The target is a DNA-binding transcriptional regulator of the MarR family from Arthrobacter.

Target sequence: MASSADYVPFVLLLRQLQLTSGNLRAGIAKELGVSMAELNALSHAADQEGLTPKKLSELMDLTTGSMTTMIDRLERSGLLVRQPHPTDRRSIRLALTPGGRQAMRWVNRLYLDAVIAAFNATPDSDLAAQTEFIEALSASLDASTPKGSAG

Starting minibinder sequence: SSEKAEELKKEIEELQAKAREYYKFLYKNPDLSPEERKKKRKEMYKLAEEAEKKIEELAKEEGVSPEEF

Backbone model:
């Protein structure tokens, strides 16, 4: 069994990967002309049908005022729209416009292209094995996350 | 993947890039008149809908669902 010291170079590469991934997401936000928070909101709208502003503020840990300002800016740019909620007459839902949907498809393509290029550059890599490892690593990191003093 | 599929991917990317210029413009110009804003949104959405049609065509070419793109 390898000692803990044998894993140190891999841990350092994980930290470098985090920085590189962050650079990509920041570049995406810059190219779209939105903030990182706005990009995250668009991602939530792409992932969840029936998304309400209340649910979005909970997901992003934002005040109602900050959420409203962000939604207004996204709507003004034509990426997001408020619509009547189909099952709750007193609420609205947030939906991607056709423009917002294509923006998010472009974002997803960038990630796909980067992953595909990485596998092409490492032809001995096995997609299924790498997927399984990433899942296990993500679970282990989540389990190692401190609960926080506020608890 | 066929030559047609590669051409479709290129066309989709070009349409998406053009649409991005419209919404970046809308975002950076809060003082546009309502009429100018509506005109720019309509142009952007037309490009986005055209891209969606080409994505559907690409999906048929590759034998998968459009949601995979």
């Amino acid at each position: 069994m390898a000692s803990s010291a044998d894993y140190v170079p891999f841990v350092l590469l994980l930290r470098q990967l985090q920085l590189t991934s962050g650079n990509l997401r920041a570049g995406i936000a810059k190219e779209l002309g939105v903030s990182m928070a706005e990009l995250n909101a668009l991602s939530h709208a792409a992932d969840q049908e029936g998304l309400t502003p209340k649910k979005l503020s909970e997901l992003m840990d934002l005040t109602t005022g900050s959420m409203t300002t962000m939604i207004d800016r996204l709507e003004r740019s034509g990426l997001l729209v408020r619509q009547p909620h189909p099952t709750d007459r007193r609420s609205i839902r947030l939906a991607l416009t056709p423009g917002g949907r294509q923006a998010m498809r472009w974002v997803n393509r960038l990630y796909l292209d980067a992953v595909i290029a990485a596998f092409n550059a490492t032809p001995d890599s096995d997609l299924a094995a790498q997927t399984e490892f990433i899942e296990a690593l993500s679970a282990s990191l989540d389990a190692s996350t401190p609960k926080g003093s506020a608890g | 993947s066929s030559e047609k599929a590669e051409e479709l991917k290129k066309e989709i990317e070009e349409l998406q890039a053009k649409a991005r210029e419209y919404y970046k413009f809308l975002y950076k110009n809060p003082d546009l008149s309502p009429e100018e804003r509506k005109k720019k949104r309509k142009e952007m959405y037309k490009l986005a809908e055209e891209a969606e049609k080409k994505i559907e065509e690409l999906a048929k070419e590759e034998g998968v669902s459009p949601e995979e793109f």

Every structure here is predicted, and each effect comes from comparing computed interfaces, with nothing measured.

Round one puts arginine in place of the binder's Glu21, on helix 1, and aspartate in place of its C-terminal Phe69. The pair makes no real difference in silico, so the starting design, which cannot be placed reliably on the target, remains the incumbent. In the variant, Arg21 finds no lasting partner and Asp69 only grazes the target's Ala46, Arg105 and Asn108.

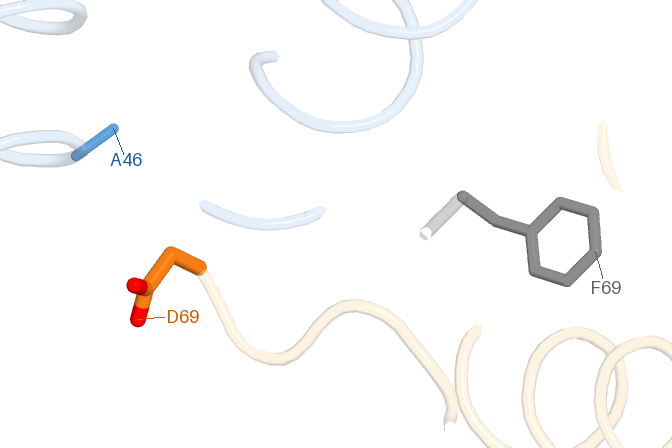
Aspartate in place of Phe69 near the target's Ala46, with the old binder laid onto the new pose, the old side chain gray, the new one orange and target residues blue. Throughout, dashed lines are the polar contacts of just the one model drawn; a bond that most other predictions lack is treated as absent in the text.

Round two tries isoleucine in place of Gln16, on the binder's first helix, and it underperforms in silico. A polar amide gives way to a branched hydrocarbon, but neither design docks convincingly, so no particular contact can be blamed.

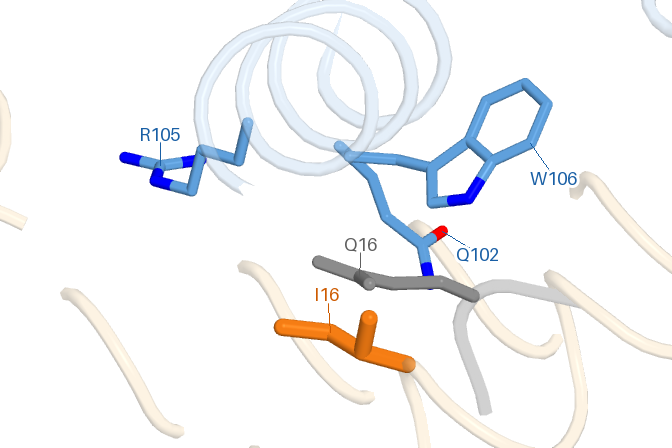
Isoleucine in place of Gln16, with the target's Gln102, Arg105 and Trp106.

In round three the binder takes isoleucine in place of Tyr27, on helix 1, and aspartate in place of Arg41, on helix 2. Together they are expected to hurt. An aromatic ring goes and a charge is reversed, but the placement is still too uncertain to show which matters.

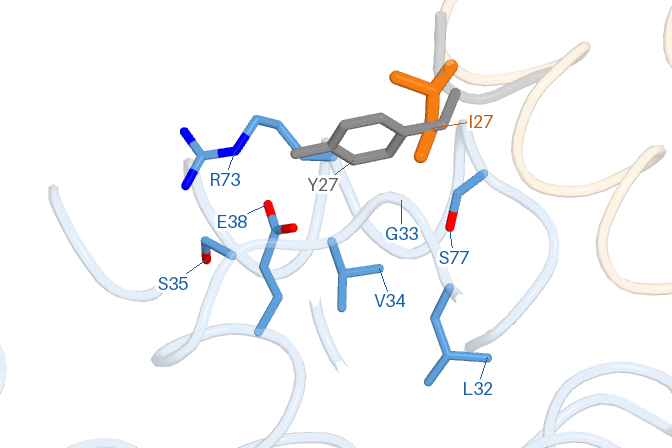
Isoleucine in place of Tyr27, with target residues including Leu32, Glu38 and Ser77.

Alanine in place of the binder's Glu21 and lysine in place of its Arg37, on helix 2, make up round four, and this variant also underperforms in the model. Again there is no trustworthy complex from which to read a cause.

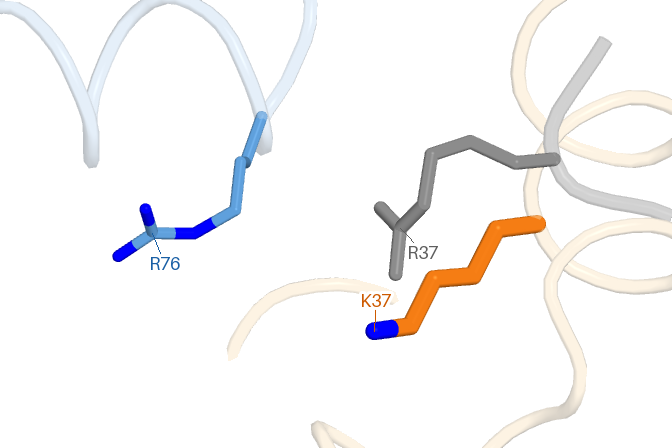
Lysine in place of Arg37, with the target's Arg76.

Round five places alanine in place of Glu68, in the binder's C-terminal tail. It is expected to help and becomes the incumbent. The binder now has a credible pose, although Ala68 itself merely brushes the target's Leu112. So light a contact hardly explains the gain; perhaps the tail settles more easily without a carboxylate beside that hydrophobic residue.

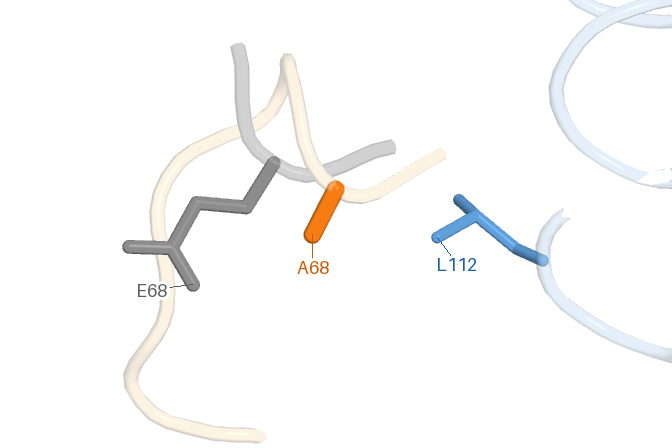
Alanine in place of Glu68, with the target's Leu112.

With methionine in place of Ala48, on the binder's second helix, round six underperforms badly in silico. Ala48 lies against the target's Pro98 and Gln102, with its backbone hydrogen-bonded to Gln102, and the variant has no reliable placement. The helix probably comes too close to the target here to accommodate a long side chain.

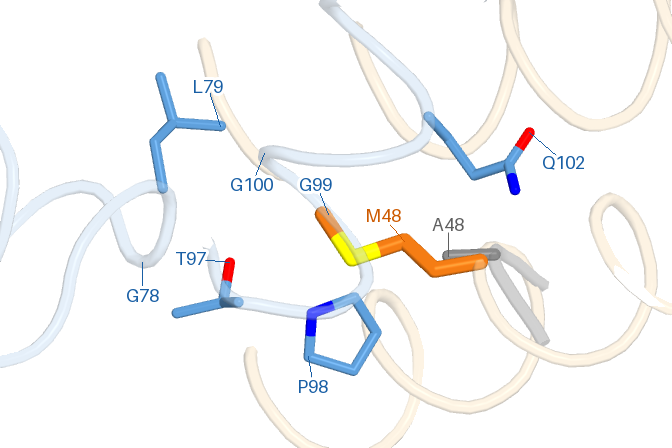
Methionine in place of Ala48, laid onto the earlier design's pose, with target residues including Pro98, Gly99 and Gln102.

Round seven combines tryptophan in place of the binder's Arg20, on helix 1, with glycine in place of its Ala48. The pair is expected to hurt severely, and the docking becomes uncertain. Arg20 normally forms a salt bridge with the target's Glu31 while resting on Leu32 and Trp106, and an indole cannot supply that charge. Glycine removes the methyl at position 48 and tends to loosen helices, so either mutation could be responsible.

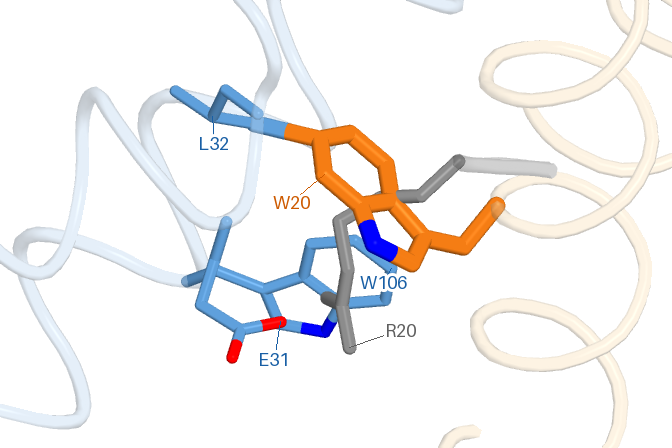
Tryptophan in place of Arg20, with the target's Glu31, Leu32 and Trp106.

Round eight brings methionine in place of Glu13, on the binder's first helix, and phenylalanine in place of Glu67, in its tail. The computed result is level with the incumbent, which stays. Neither residue at position 13 engages the target steadily, and Phe67 only skims the target's Arg105 and Asn108, much as the glutamate skims Arg105. The binder's Lys9 no longer sits near the like-charged Arg109 of the target, with no evident net benefit.

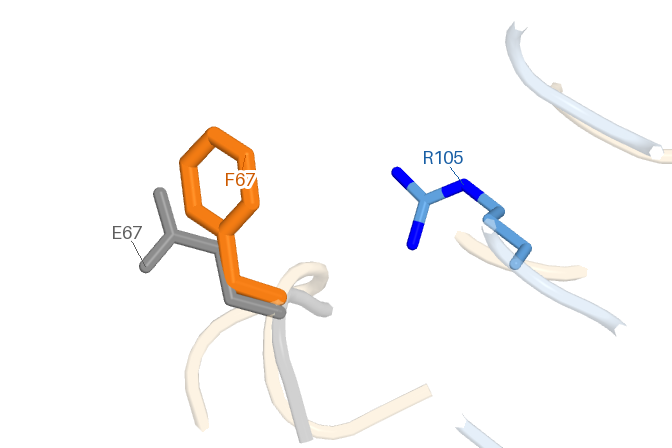
Phenylalanine in place of Glu67, with the target's Arg105.

Round nine pairs isoleucine in place of the binder's Gln16 with arginine in place of its Tyr45, on helix 2. It underperforms by a wide margin in silico and loses the defined pose. In the incumbent, Gln16 hydrogen-bonds to the target's Gln102 and leans on Trp106, while Tyr45 covers the target's Thr97, Pro98 and Gly99 and hydrogen-bonds to the Gly78 backbone. Isoleucine has no polar group and arginine is a poor substitute for a ring on a proline, so both are suspects.

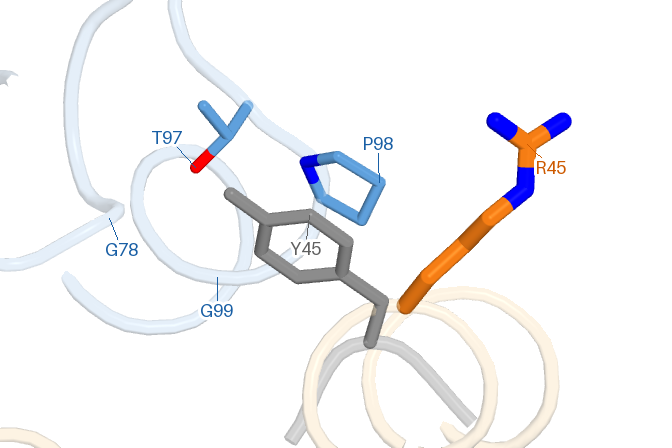
Arginine in place of Tyr45, laid onto the earlier design's pose, with the target's Gly78, Thr97, Pro98 and Gly99.

For round ten, the binder has asparagine in place of Tyr27 and aspartate in place of Glu67. This outperforms the incumbent in silico, and both mutations are carried forward. Asn27 keeps the tyrosine's contact with the target's Ser77 but gives up a hydrogen bond to Glu38, and Asp67 lightly touches the target's Leu112 as well as Arg105. The binder's Lys9 again moves away from the target's Arg109, but that also happens in round eight without a gain, so the contacts leave this improvement largely unexplained.

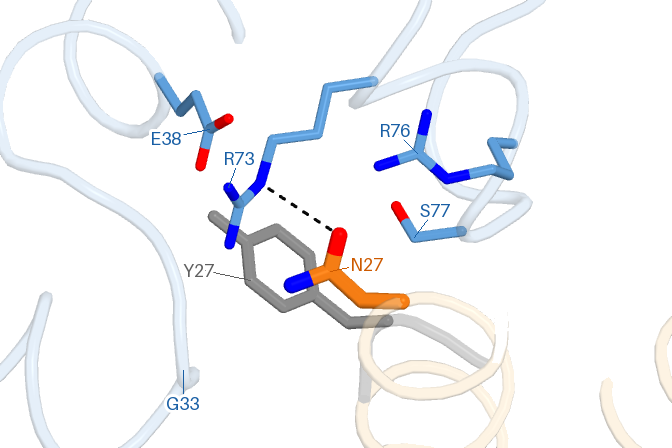
Asparagine in place of Tyr27, with target residues including Gly33, Glu38 and Ser77.

Round eleven, glutamine in place of Glu52 on the binder's second helix, is expected to hurt. The glutamate hydrogen-bonds to the target's Gln102 and forms a salt bridge with Arg105. Glutamine has nearly the same shape and hydrogen-bonds to both, which points to the negative charge as the thing that matters.

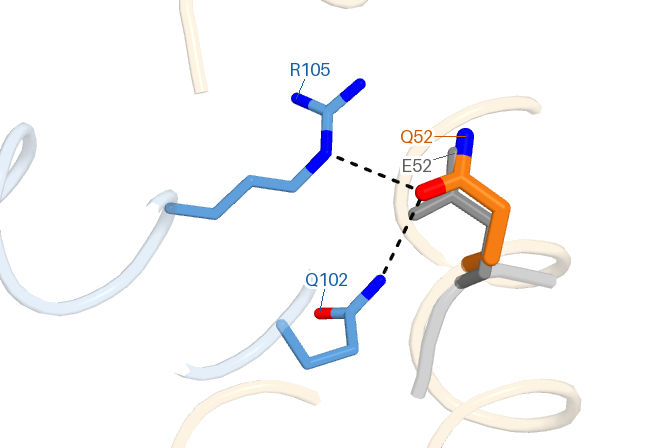
Glutamine in place of Glu52, with the target's Gln102 and Arg105.

In round twelve, isoleucine in place of the binder's Gln16 comes with threonine in place of its Arg37. The variant underperforms heavily in silico and can no longer be docked with confidence. Besides removing the amide that binds the target's Gln102, it shortens an arginine that lies along the target's Arg76 and hydrogen-bonds to its backbone. The two effects cannot be separated.

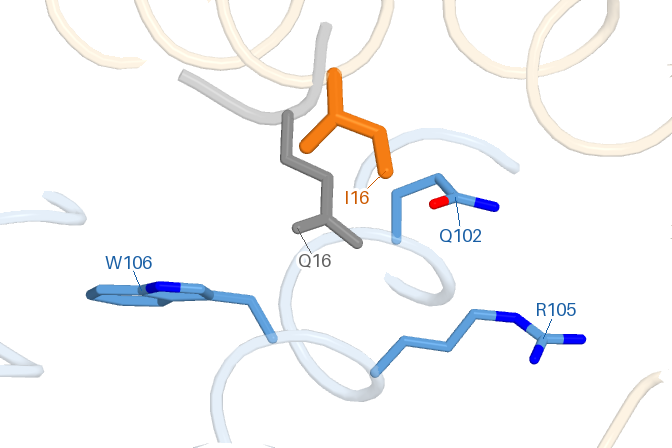
Isoleucine in place of Gln16, with the target's Gln102, Arg105 and Trp106.

Round thirteen gives the binder glutamate in place of Tyr23, on helix 1, and phenylalanine in place of Tyr45. The model expects this to hurt. Glu23 still meets the target's Leu32 and Leu79 but loses Ser77 and Ala103, and it brings a charge to a hydrophobic patch. Phe45 stays on the target's Thr97 and Pro98, without the hydroxyl that bonds to the Gly78 backbone. The binder's Lys24 also slips off the target's Leu32, so several losses may contribute.

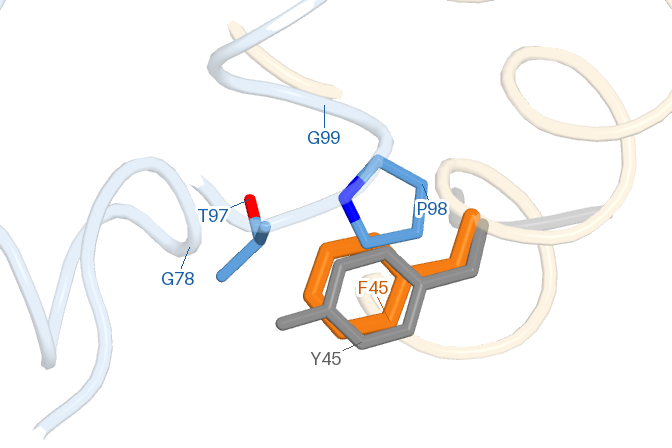
Phenylalanine in place of Tyr45, with the target's Gly78, Thr97, Pro98 and Gly99.

Tyrosine in place of the binder's Gln16, alone in round fourteen, is expected to hurt greatly. The incumbent's hydrogen bond to the target's Gln102 gives way to a complex with no dependable pose. Taken with the isoleucine variants, this suggests a site that needs a slender polar side chain and accepts neither a branched hydrocarbon nor a ring.

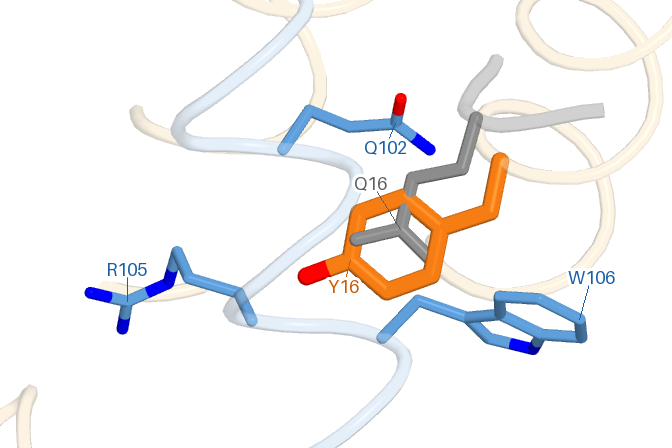
Tyrosine in place of Gln16, with the target's Gln102, Arg105 and Trp106.

Round fifteen tests tyrosine in place of the binder's Arg41. It neither helps nor hurts appreciably in silico and is not kept. Tyr41 rests on the target's Gly78, as the arginine does, and adds hydrogen bonds to the backbone of Glu75 and Arg76. Extra hydrogen bonds evidently do not guarantee a better prediction.

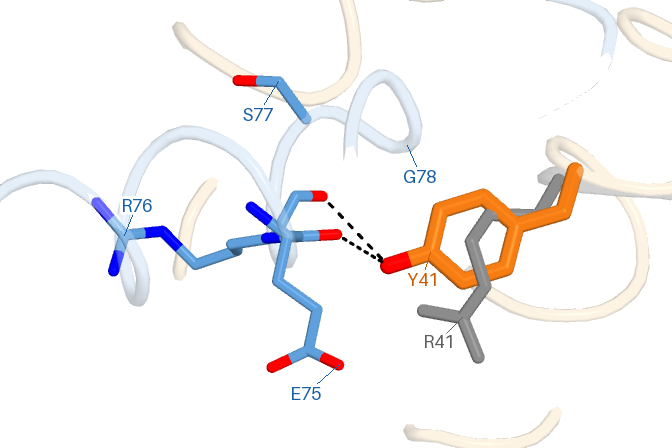
Tyrosine in place of Arg41, with the target's Glu75, Arg76, Ser77 and Gly78.

Round sixteen has lysine in place of the same Arg41, and it outperforms the incumbent in silico and replaces it. Lys41 keeps the contact with the target's Gly78 and hydrogen-bonds to the Glu75 backbone. Since tyrosine also makes that bond, the bond alone is not the explanation. A compact, positively charged amine may simply fit the carbonyls at the end of this target helix better than a guanidinium or a phenol.

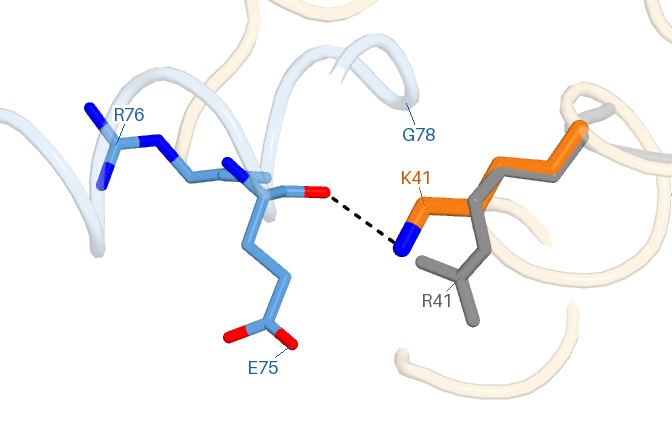
Lysine in place of Arg41, with the target's Glu75, Arg76 and Gly78.

Round seventeen puts alanine in place of the binder's Arg20 and lysine in place of its Glu49, on helix 2. The combination underperforms in the calculation. Ala20 retains neither the salt bridge to the target's Glu31 nor the packing on Leu32 and Trp106, whereas Lys49 settles on the target's Pro98, which the glutamate only grazes. Losing the arginine is the likelier cause, though it is not tested alone.

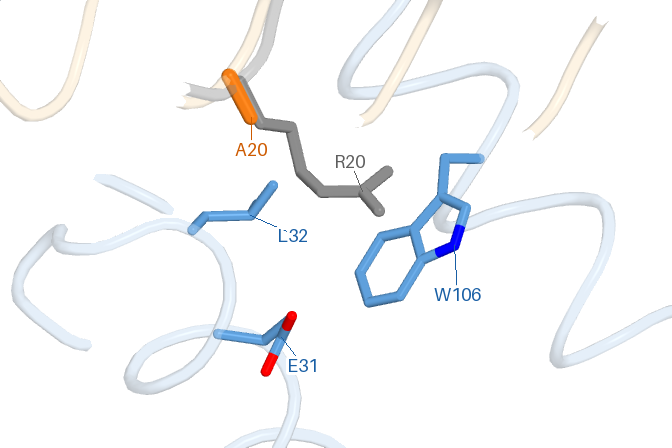
Alanine in place of Arg20, with the target's Glu31, Leu32 and Trp106.

In round eighteen, isoleucine in place of Tyr23 and arginine in place of Lys24, neighbors on the binder's first helix, are expected to help, and both join the incumbent. Ile23 gives up the target's Ser77 and Ala103 but holds Leu32 and Leu79, the same pattern as glutamate in round thirteen, now with a side chain suited to leucines. Arg24 keeps the lysine's hydrogen bond to the target's Glu31 backbone and its contact with Leu32, and adds packing and a salt bridge with Glu31.

Elsewhere, the binder's Asn27 gains a hydrogen bond to the target's Leu32 backbone, while its Lys41 and Met44 reach the target's Arg76 and Gly99, respectively. Its Arg37 no longer has a close like-charge encounter with that Arg76. The interface appears to reseat, and the two mutations share the credit.

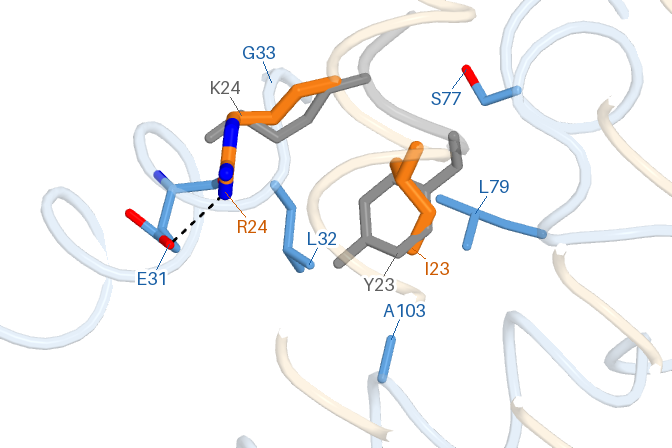
Isoleucine in place of Tyr23 and arginine in place of Lys24, with target residues including Glu31, Leu32 and Leu79.

Round nineteen introduces isoleucine in place of Ala19, on the binder's first helix, and valine in place of its Phe69. The pair outperforms the incumbent in silico and is adopted. Ile19 reaches the target's Gln102, where alanine has no steady contact. Phe69 only brushes the target's Arg105 and Arg109, whereas Val69 hydrogen-bonds to Arg109 through its backbone. The binder's Gln16 regains the target's Trp106 and its Asp67 forms a salt bridge with the target's Arg105, although its Glu49 leaves Pro98. Better filling, a better seated tail or both could account for the gain.

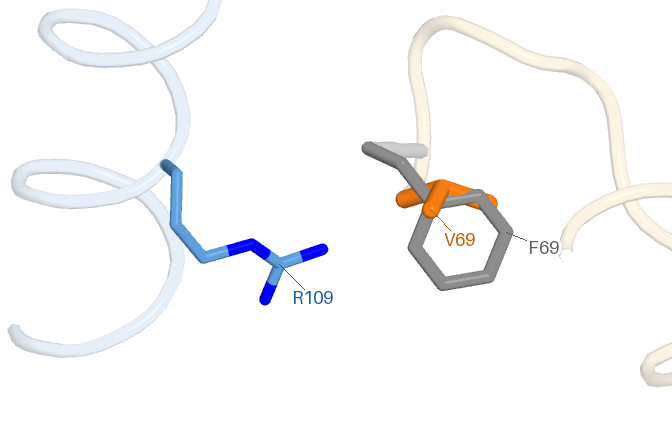
Valine in place of Phe69, with the target's Arg109.

This last incumbent is the best design of the run. It carries Ile19, Ile23, Arg24, Asn27, Lys41, Asp67, Ala68 and Val69, has a confidently predicted interface, and far outperforms the starting design in silico.

Final sequence: SSEKAEELKKEIEELQAKIREYIRFLNKNPDLSPEERKKKKKEMYKLAEEAEKKIEELAKEEGVSPDAV

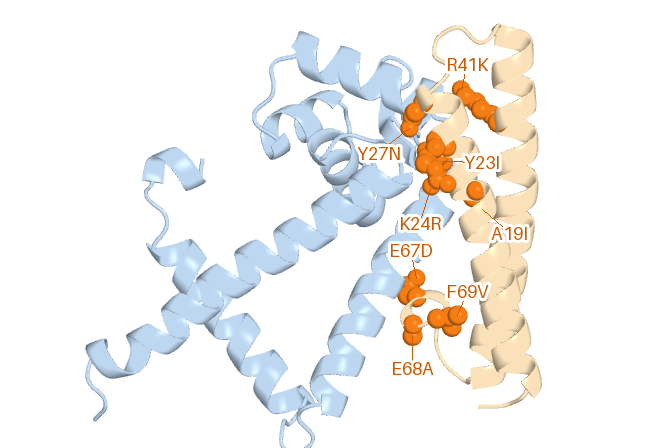
The whole final complex, with the target pale blue, the binder pale orange and side chains that differ from the start as orange spheres.

Against this target, the predictions favor a binder whose first helix offers arginines at 20 and 24 to the target's Glu31, a hydrophobic residue at 23 to Leu32 and Leu79, and glutamine at 16 to Gln102 and Trp106. Isoleucine at 19 adds packing on the target's Gln102, and asparagine at 27 bonds to its Ser77 and the backbone of Leu32 and Gly33. The choices at 19, 23, 24 and 27 all arrive in pairs of mutations, so their individual worth is less certain.

On the binder's second helix, the predictions favor Arg37, Lys41 and Tyr45 as hydrogen-bond donors to the target backbone at Arg76, Glu75 and Gly78, respectively, with the tyrosine ring covering Thr97 to Gly99. Position 48 should stay alanine against the target's Pro98 and Gln102, and position 52 should keep its negative charge for Arg105. In the tail, the favored design has aspartate at 67 near that same arginine, and small nonpolar residues at 68 and 69 whose backbone meets the target's Arg109.

The clearest things to avoid are a long side chain at binder position 48, isoleucine or tyrosine at 16, a neutral amide at 52 and glutamate at 68. Replacing Arg20, Arg37 or Tyr45, or putting a charge at 23, is also expected to hurt, though that evidence comes only from paired mutations.